# Substitutions in a minibinder against a Paenibacillus YopX family protein

The target is a YopX family protein from Paenibacillus.

Target sequence: MSREYKFRAWDGTEMYTPILADGKIYRCGRDFEDGNDAPHDNLMQYTGLKDKMGTGIYEGDILKVPDLYETPENTSMTYHNEIIRFSNCAFRLGNQLLCDYAEYVADECEVIGSKYTHPHLLKEGEGCSI

Starting binder sequence: SLPRTAIVRLDDGSEVEVRVEEYRFNSNGIARRRATLPDGSVVVIRLDRNKRDDSVRVTVYHDGRKYVKTLQ

All structures and effects here are computed, by modelling complexes and comparing their interfaces, rather than measured.

## R32L

Mutant R32L is classified as affinity-reducing in the prediction. In strand 3 of the binder, Arg32 lies against target Pro66 and Leu68 and forms a salt bridge with target Glu108. The mutant cannot be placed reliably on the target, perhaps because leucine offers a nonpolar surface without arginine's reach or charge. The starting sequence remains the working design.

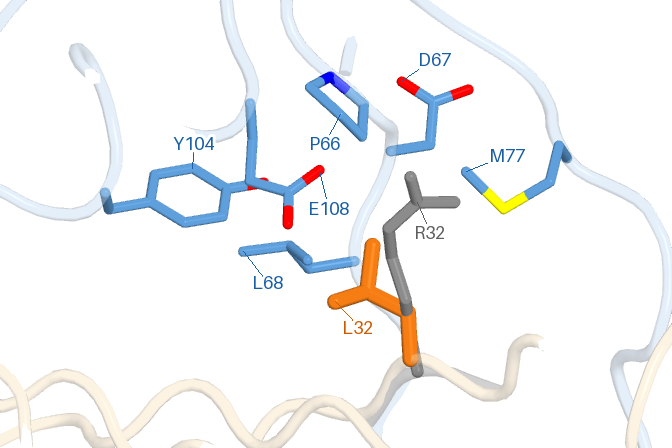
R32L near target Pro66, Leu68 and Glu108, with the old side chain in gray, the new one in orange and target residues in blue. Throughout, dashed lines are the polar contacts of just the one model drawn; some don't hold up in repeat predictions, and the text doesn't count them.

## R33F

Looking at R33F, the predicted binding verdict is neutral. Binder Arg33, in strand 3, rests on the target loop at Glu70, Thr71 and Pro72 and hydrogen-bonds to the Glu70 backbone. Phenylalanine keeps the packing but gives up that bond. Two gains may compensate: binder Arg24 forms a backbone hydrogen bond with target Pro72, and binder Arg34 meets target Leu68. The working design is unchanged.

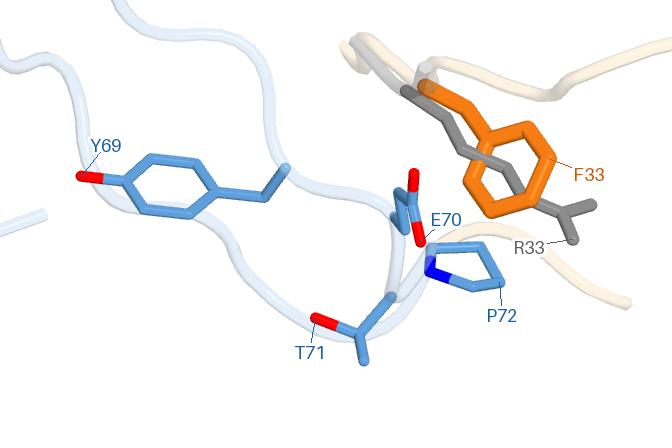
R33F beside target Tyr69, Glu70, Thr71 and Pro72.

## Y23F, R33F and R65K

The binder bearing Y23F, R33F and R65K is predicted to engage the target more tightly than the working design does. Binder loop residue 23 loses its hydroxyl but stays against target Pro72, while binder residue 65, in strand 6, only grazes target Glu103 before and after. The other contact changes repeat those of R33F alone, so they do not explain the gain, and no single substitution can be credited. All three enter the working design.

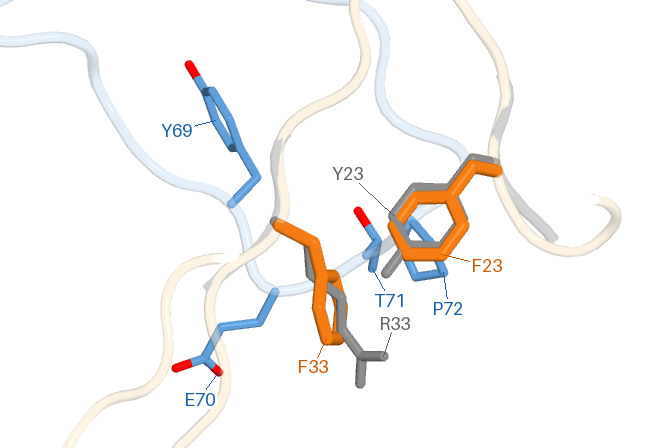
R33F and Y23F with target Tyr69, Glu70, Thr71 and Pro72.

## F23W

Owing to F23W, the complex is predicted to weaken. The larger ring in this binder loop reaches target Thr71 as well as Pro72, but binder Phe33 loses its packing against target Glu70, Thr71 and Pro72. The two aromatic side chains may be competing for the same short stretch of loop. The binder keeps Phe23.

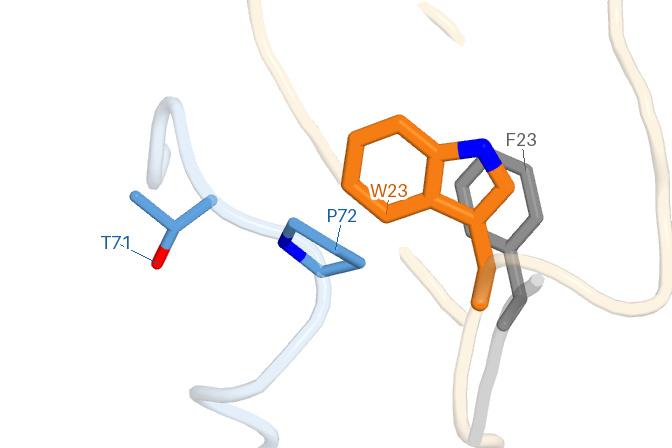
F23W next to target Thr71 and Pro72.

## E22Y

The E22Y mutant shows reduced predicted binding to the target. Binder Glu22 sits in a loop and only brushes target Pro72 and Glu73. With tyrosine there, modelling yields no dependable arrangement of the complex, a result those marginal contacts do not explain. The substitution is dropped.

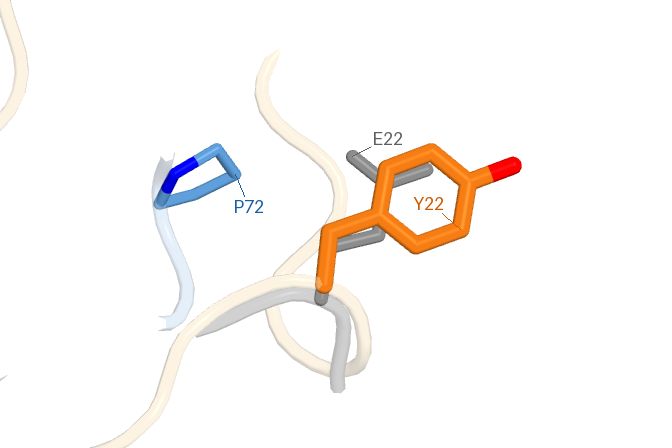
E22Y near target Pro72.

## N26R, I30V and F33H

The mutant combining N26R, I30V and F33H is predicted to be strongly affinity-reducing. In the working design, binder loop residue Asn26 lies against target Met77, which binder Ile30 in strand 3 touches lightly, and binder Phe33 covers target Glu70 to Pro72. The mutant's placement is uncertain. A bulky charge beside methionine or a more polar ring on the target loop could each be unsuitable, but the effects cannot be separated. None is kept.

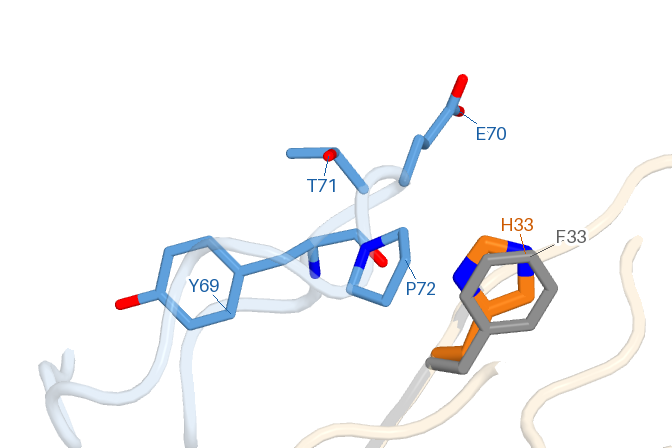
F33H with target Tyr69, Glu70, Thr71 and Pro72.

## K66L

For K66L, the computed binding verdict is strongly unfavorable. Binder Lys66, in strand 6, forms salt bridges with Glu103 and Asp107 on an acidic helical stretch of the target. No trustworthy bound structure emerges for the mutant, but leucine cannot pair with either carboxylate, which plausibly accounts for the loss. The binder retains Lys66.

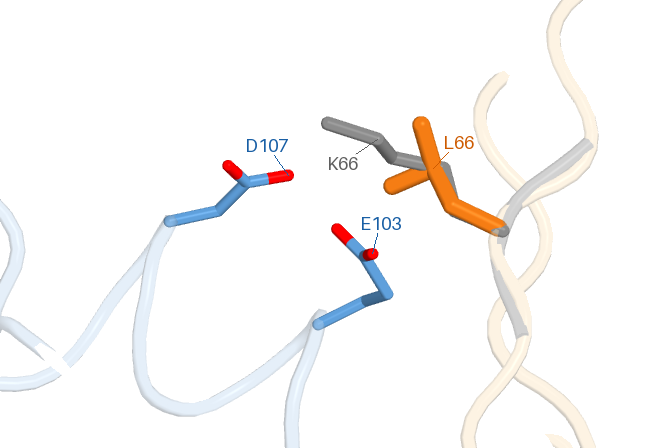
K66L near target Glu103 and Asp107, with the mutant laid onto the earlier design's pose.

## R24I, R34E and K65M

The binder bearing R24I, R34E and K65M is expected to engage the target far less tightly than the working design does. Before the change, binder loop residue Arg24 contacts target Pro72 and Glu73, and binder Lys65 skims target Glu103. Binder Arg34, in strand 3, shares a backbone hydrogen bond with target Tyr69 and a salt bridge with target Glu70.

The mutant has no well-defined position on the target. Repulsion between binder Glu34 and target Glu70 is a reasonable suspect, although this combination does not isolate it. All three substitutions are discarded.

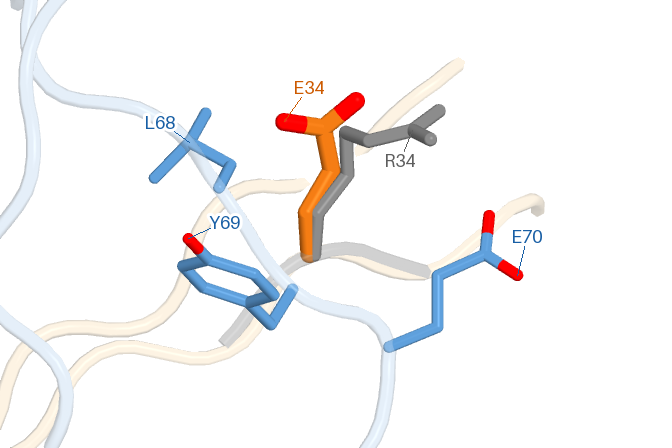
R34E near target Leu68, Tyr69 and Glu70, with the mutant superimposed on the earlier design's pose.

## F23W, F33R and R34K

With F23W, F33R and R34K, the modelled complex stays about as strong as before. Binder Trp23 makes no lasting target contact, and binder Arg33 only skims target Leu68 to Glu70. Binder Lys34 keeps the packing and the backbone bond to target Tyr69 but lacks the salt bridge to target Glu70, while binder Arg32 gains contact with target Met77.

Tryptophan may be easier to accommodate without a competing ring at binder position 33, though the contacts do not show why these losses cost so little. The working design stands.

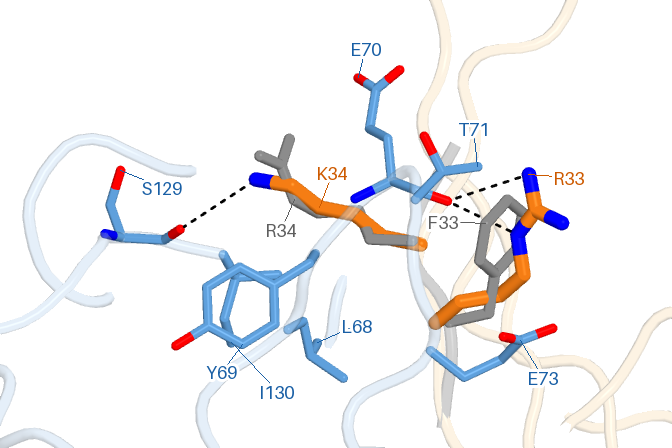
R34K and F33R with target Leu68, Tyr69, Glu70, Thr71 and Glu73.

## V44I

The V44I mutant shows improved binding to the target in the prediction. Binder Val44, in strand 4, sits against target Leu68 and Tyr104. Isoleucine holds both contacts and also reaches target Tyr101, so its extra carbon probably fills this hydrophobic patch more completely. Elsewhere, binder Ile30 settles against target Met77. V44I joins the working design.

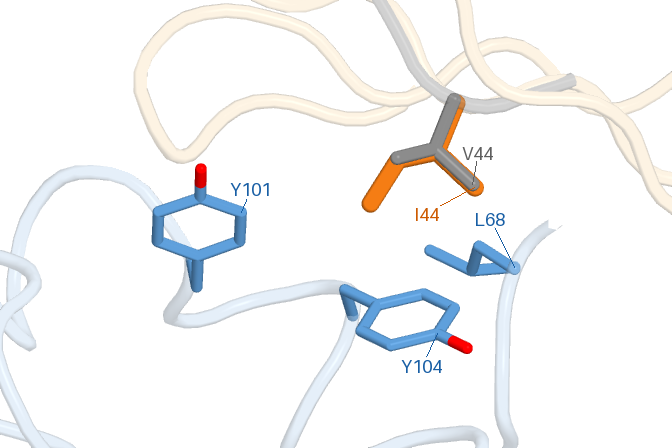
V44I among target Leu68, Tyr101 and Tyr104.

## E22D, F25E and R46H

For the mutant with E22D, F25E and R46H, the predicted classification is affinity-reducing. Binder loop residues 22 and 25 remain at the fringe, by target Pro72 and Thr75 respectively. In strand 4, binder Arg46 forms a salt bridge with target Glu108, which the shorter histidine hardly reaches. Binder Arg32 picks up contact with target Met77. The lost bridge and the added negative charge near an acidic target may both contribute, and the mutant is set aside.

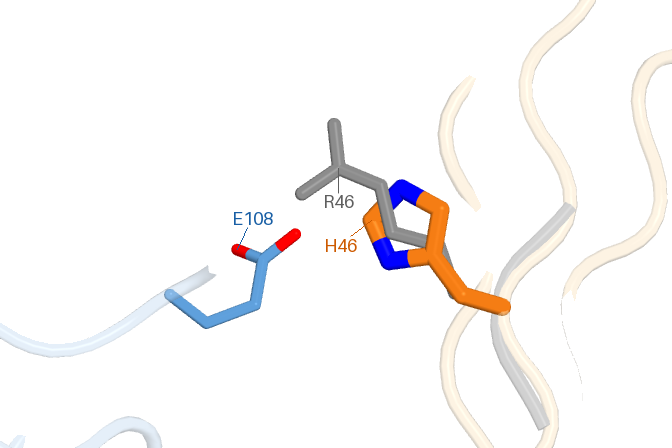
R46H beside target Glu108.

## G29V

Looking at G29V, the modelled binding verdict is unfavorable. Neither glycine nor valine at this position in binder strand 3 has a persistent target contact, yet the neighboring Ile30 loses its hold on target Met77. The effect seems indirect: a branched side chain may disturb a backbone shape that glycine allows. The binder keeps Gly29.

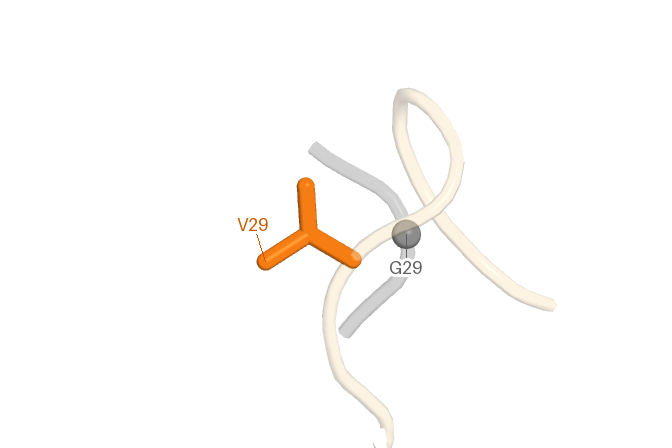
G29V, with no target residue close enough to be drawn.

## D63L

The binder bearing D63L is predicted to hold the target more tightly than the working design does. Binder Asp63, in a loop, puts a negative charge close to target Asp100, whereas leucine packs against that residue. Relief of repulsion, the new packing or both could account for the gain. D63L is carried into the working design.

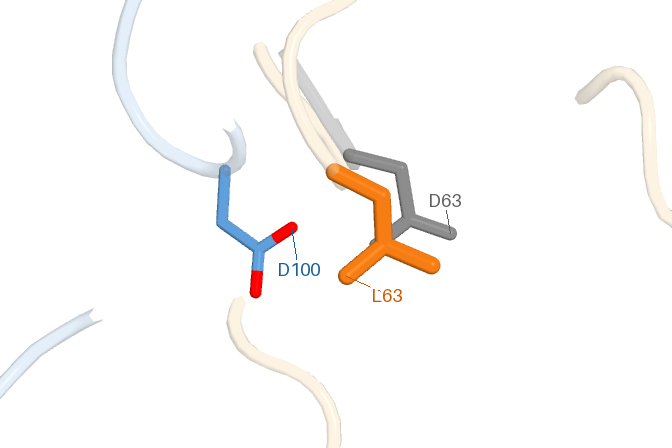
D63L next to target Asp100.

## R32W

Owing to R32W, the complex is expected to weaken greatly. Binder Trp32 lies against target Leu68, Asn74, Tyr104 and Glu108, but arginine's salt bridge to Glu108 and its contact with target Pro66 are gone. Binder Asn26 also parts from target Met77. Together with R32L, this suggests that hydrophobic packing cannot replace a long, flexible, positive side chain here. The binder retains Arg32.

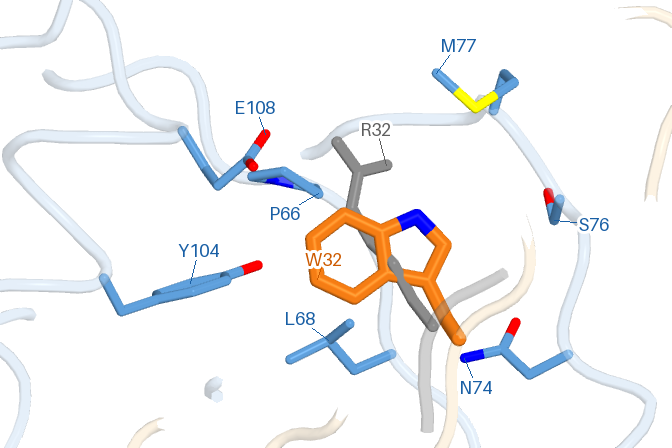
R32W among target Pro66, Leu68, Asn74, Met77, Tyr104 and Glu108.

## R24E, R34K and Q72N

The mutant with R24E, R34K and Q72N shows essentially unchanged predicted binding. Despite its reversed charge, binder Glu24 still rests on target Glu73 and keeps the backbone bond to target Pro72. Binder Lys34 retains target Leu68 and the backbone bond to Tyr69, and it gains contact with target Ile130 while losing the bridge to Glu70. The binder's last residue, 72, has no stable contact in either form.

Bonds between backbones need no particular side chain, which may explain the tolerance. These substitutions are not adopted.

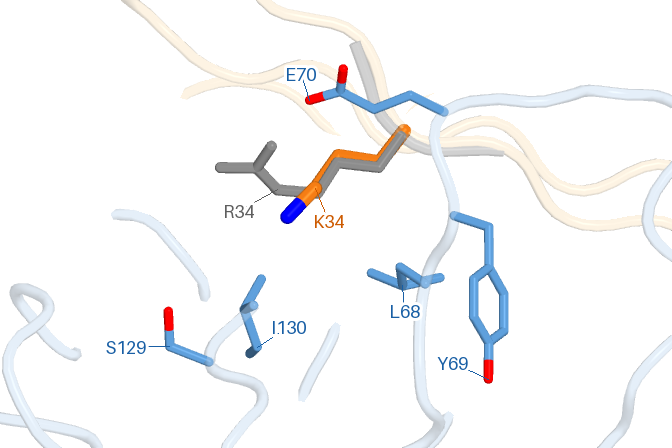
R34K with target Leu68, Tyr69, Glu70, Ser129 and Ile130.

## I44F

Mutant I44F is classified as strongly affinity-reducing in the prediction. Binder Ile44 fits against target Leu68, Tyr101 and Tyr104, whereas the phenylalanine version cannot be positioned with any certainty. Since isoleucine improves on valine, the patch appears to have room for one more carbon but not for a rigid aromatic ring. Isoleucine stays.

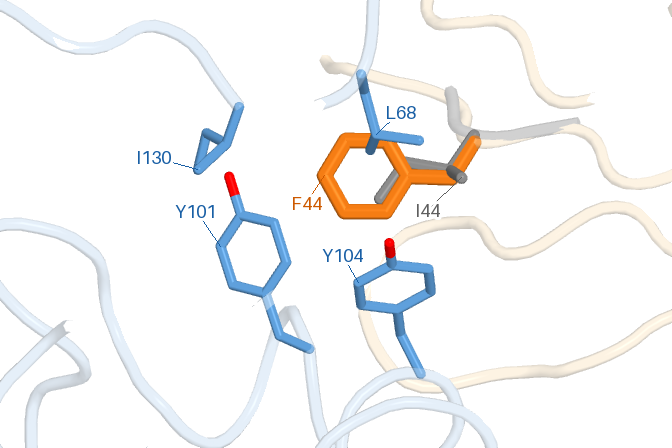
I44F near target Leu68, Tyr101, Tyr104 and Ile130.

## R46I

For R46I, the predicted binding verdict is neutral. Binder Ile46 gives up the salt bridge to target Glu108 but packs against both that residue and target Tyr104. Binder Arg32 gains contact with target Met77, and binder Lys66 loses its bridge to target Glu103. Packing can apparently stand in for charge at this position, whereas the histidine in the earlier combination supplies little of either. The working design keeps Arg46.

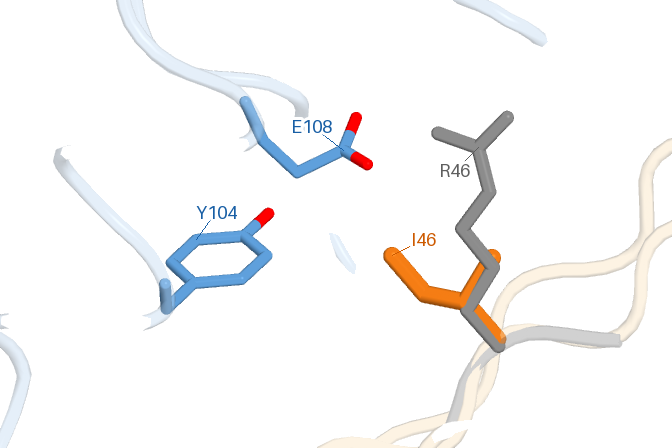
R46I beside target Tyr104 and Glu108.

## K66H

The binder bearing K66H is predicted to engage the target far less tightly than the working design does. Binder His66 touches target Glu103 and hydrogen-bonds to it, but lysine's salt bridges to target Glu103 and Asp107 both disappear. Histidine is shorter and mostly uncharged at neutral pH, so this result, like K66L, points to a need for positive charge. Lysine is retained.

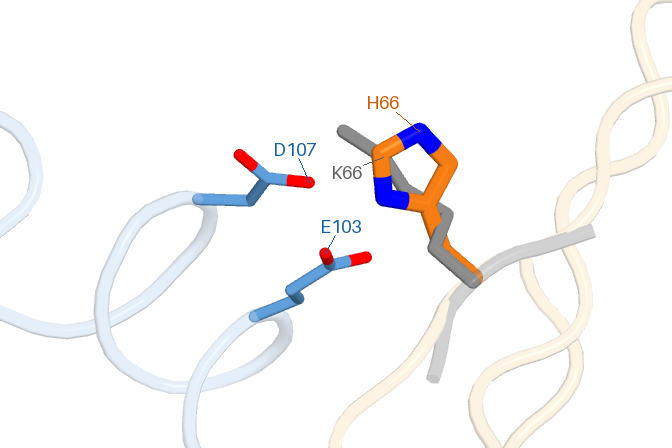
K66H with target Glu103 and Asp107.

## Y23F, R33F, V44I, D63L and R65K together

The best design overall carries Y23F, R33F, V44I, D63L and R65K. Its predicted binding is far better than that of the starting design, and its interface is modelled with confidence.

Final binder sequence: SLPRTAIVRLDDGSEVEVRVEEFRFNSNGIARFRATLPDGSVVIIRLDRNKRDDSVRVTVYHLGKKYVKTLQ

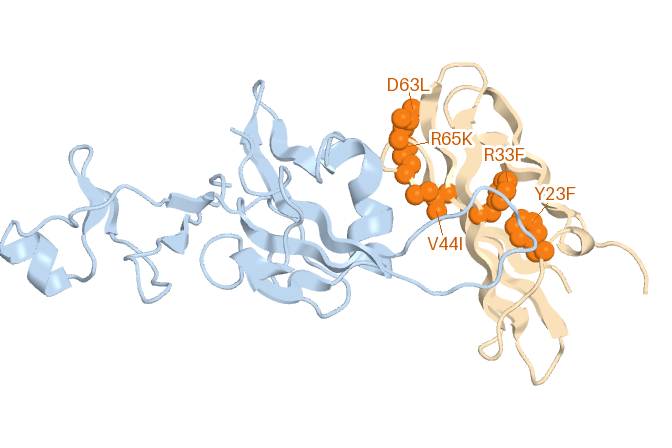
The whole final complex, with the target in pale blue, the binder in pale orange and the side chains that differ from the start as orange spheres.

## What the predictions favor against this target

The predictions favor long, positive side chains facing the target's acidic helical surface, above all binder Arg32 against target Glu108 and binder Lys66 against target Glu103 and Asp107. Binder position 46 accepts arginine or isoleucine, and position 63 does better with leucine than with aspartate beside target Asp100. Binder Tyr61 and the Gly64 backbone hydrogen-bond to target Asp107 and Asp100 respectively, though no mutant tests them.

The hydrophobic patch of target Leu68, Tyr101 and Tyr104 is best matched by a medium-sized aliphatic side chain, isoleucine, at binder position 44. Along the target loop from Tyr69 to Glu73, the favored design combines packing by binder Phe23 and Phe33, whose benefit appears only jointly with R65K, with backbone hydrogen bonds from binder positions 24 and 34, where some side-chain changes are tolerated.

In the binder, the predictions argue against removing the charge at 32 or 66, placing phenylalanine at 44, pairing Trp23 with Phe33, and introducing Tyr22 or Val29. An acid at 34, facing target Glu70, is also suspect, although that evidence comes only from a combined mutant.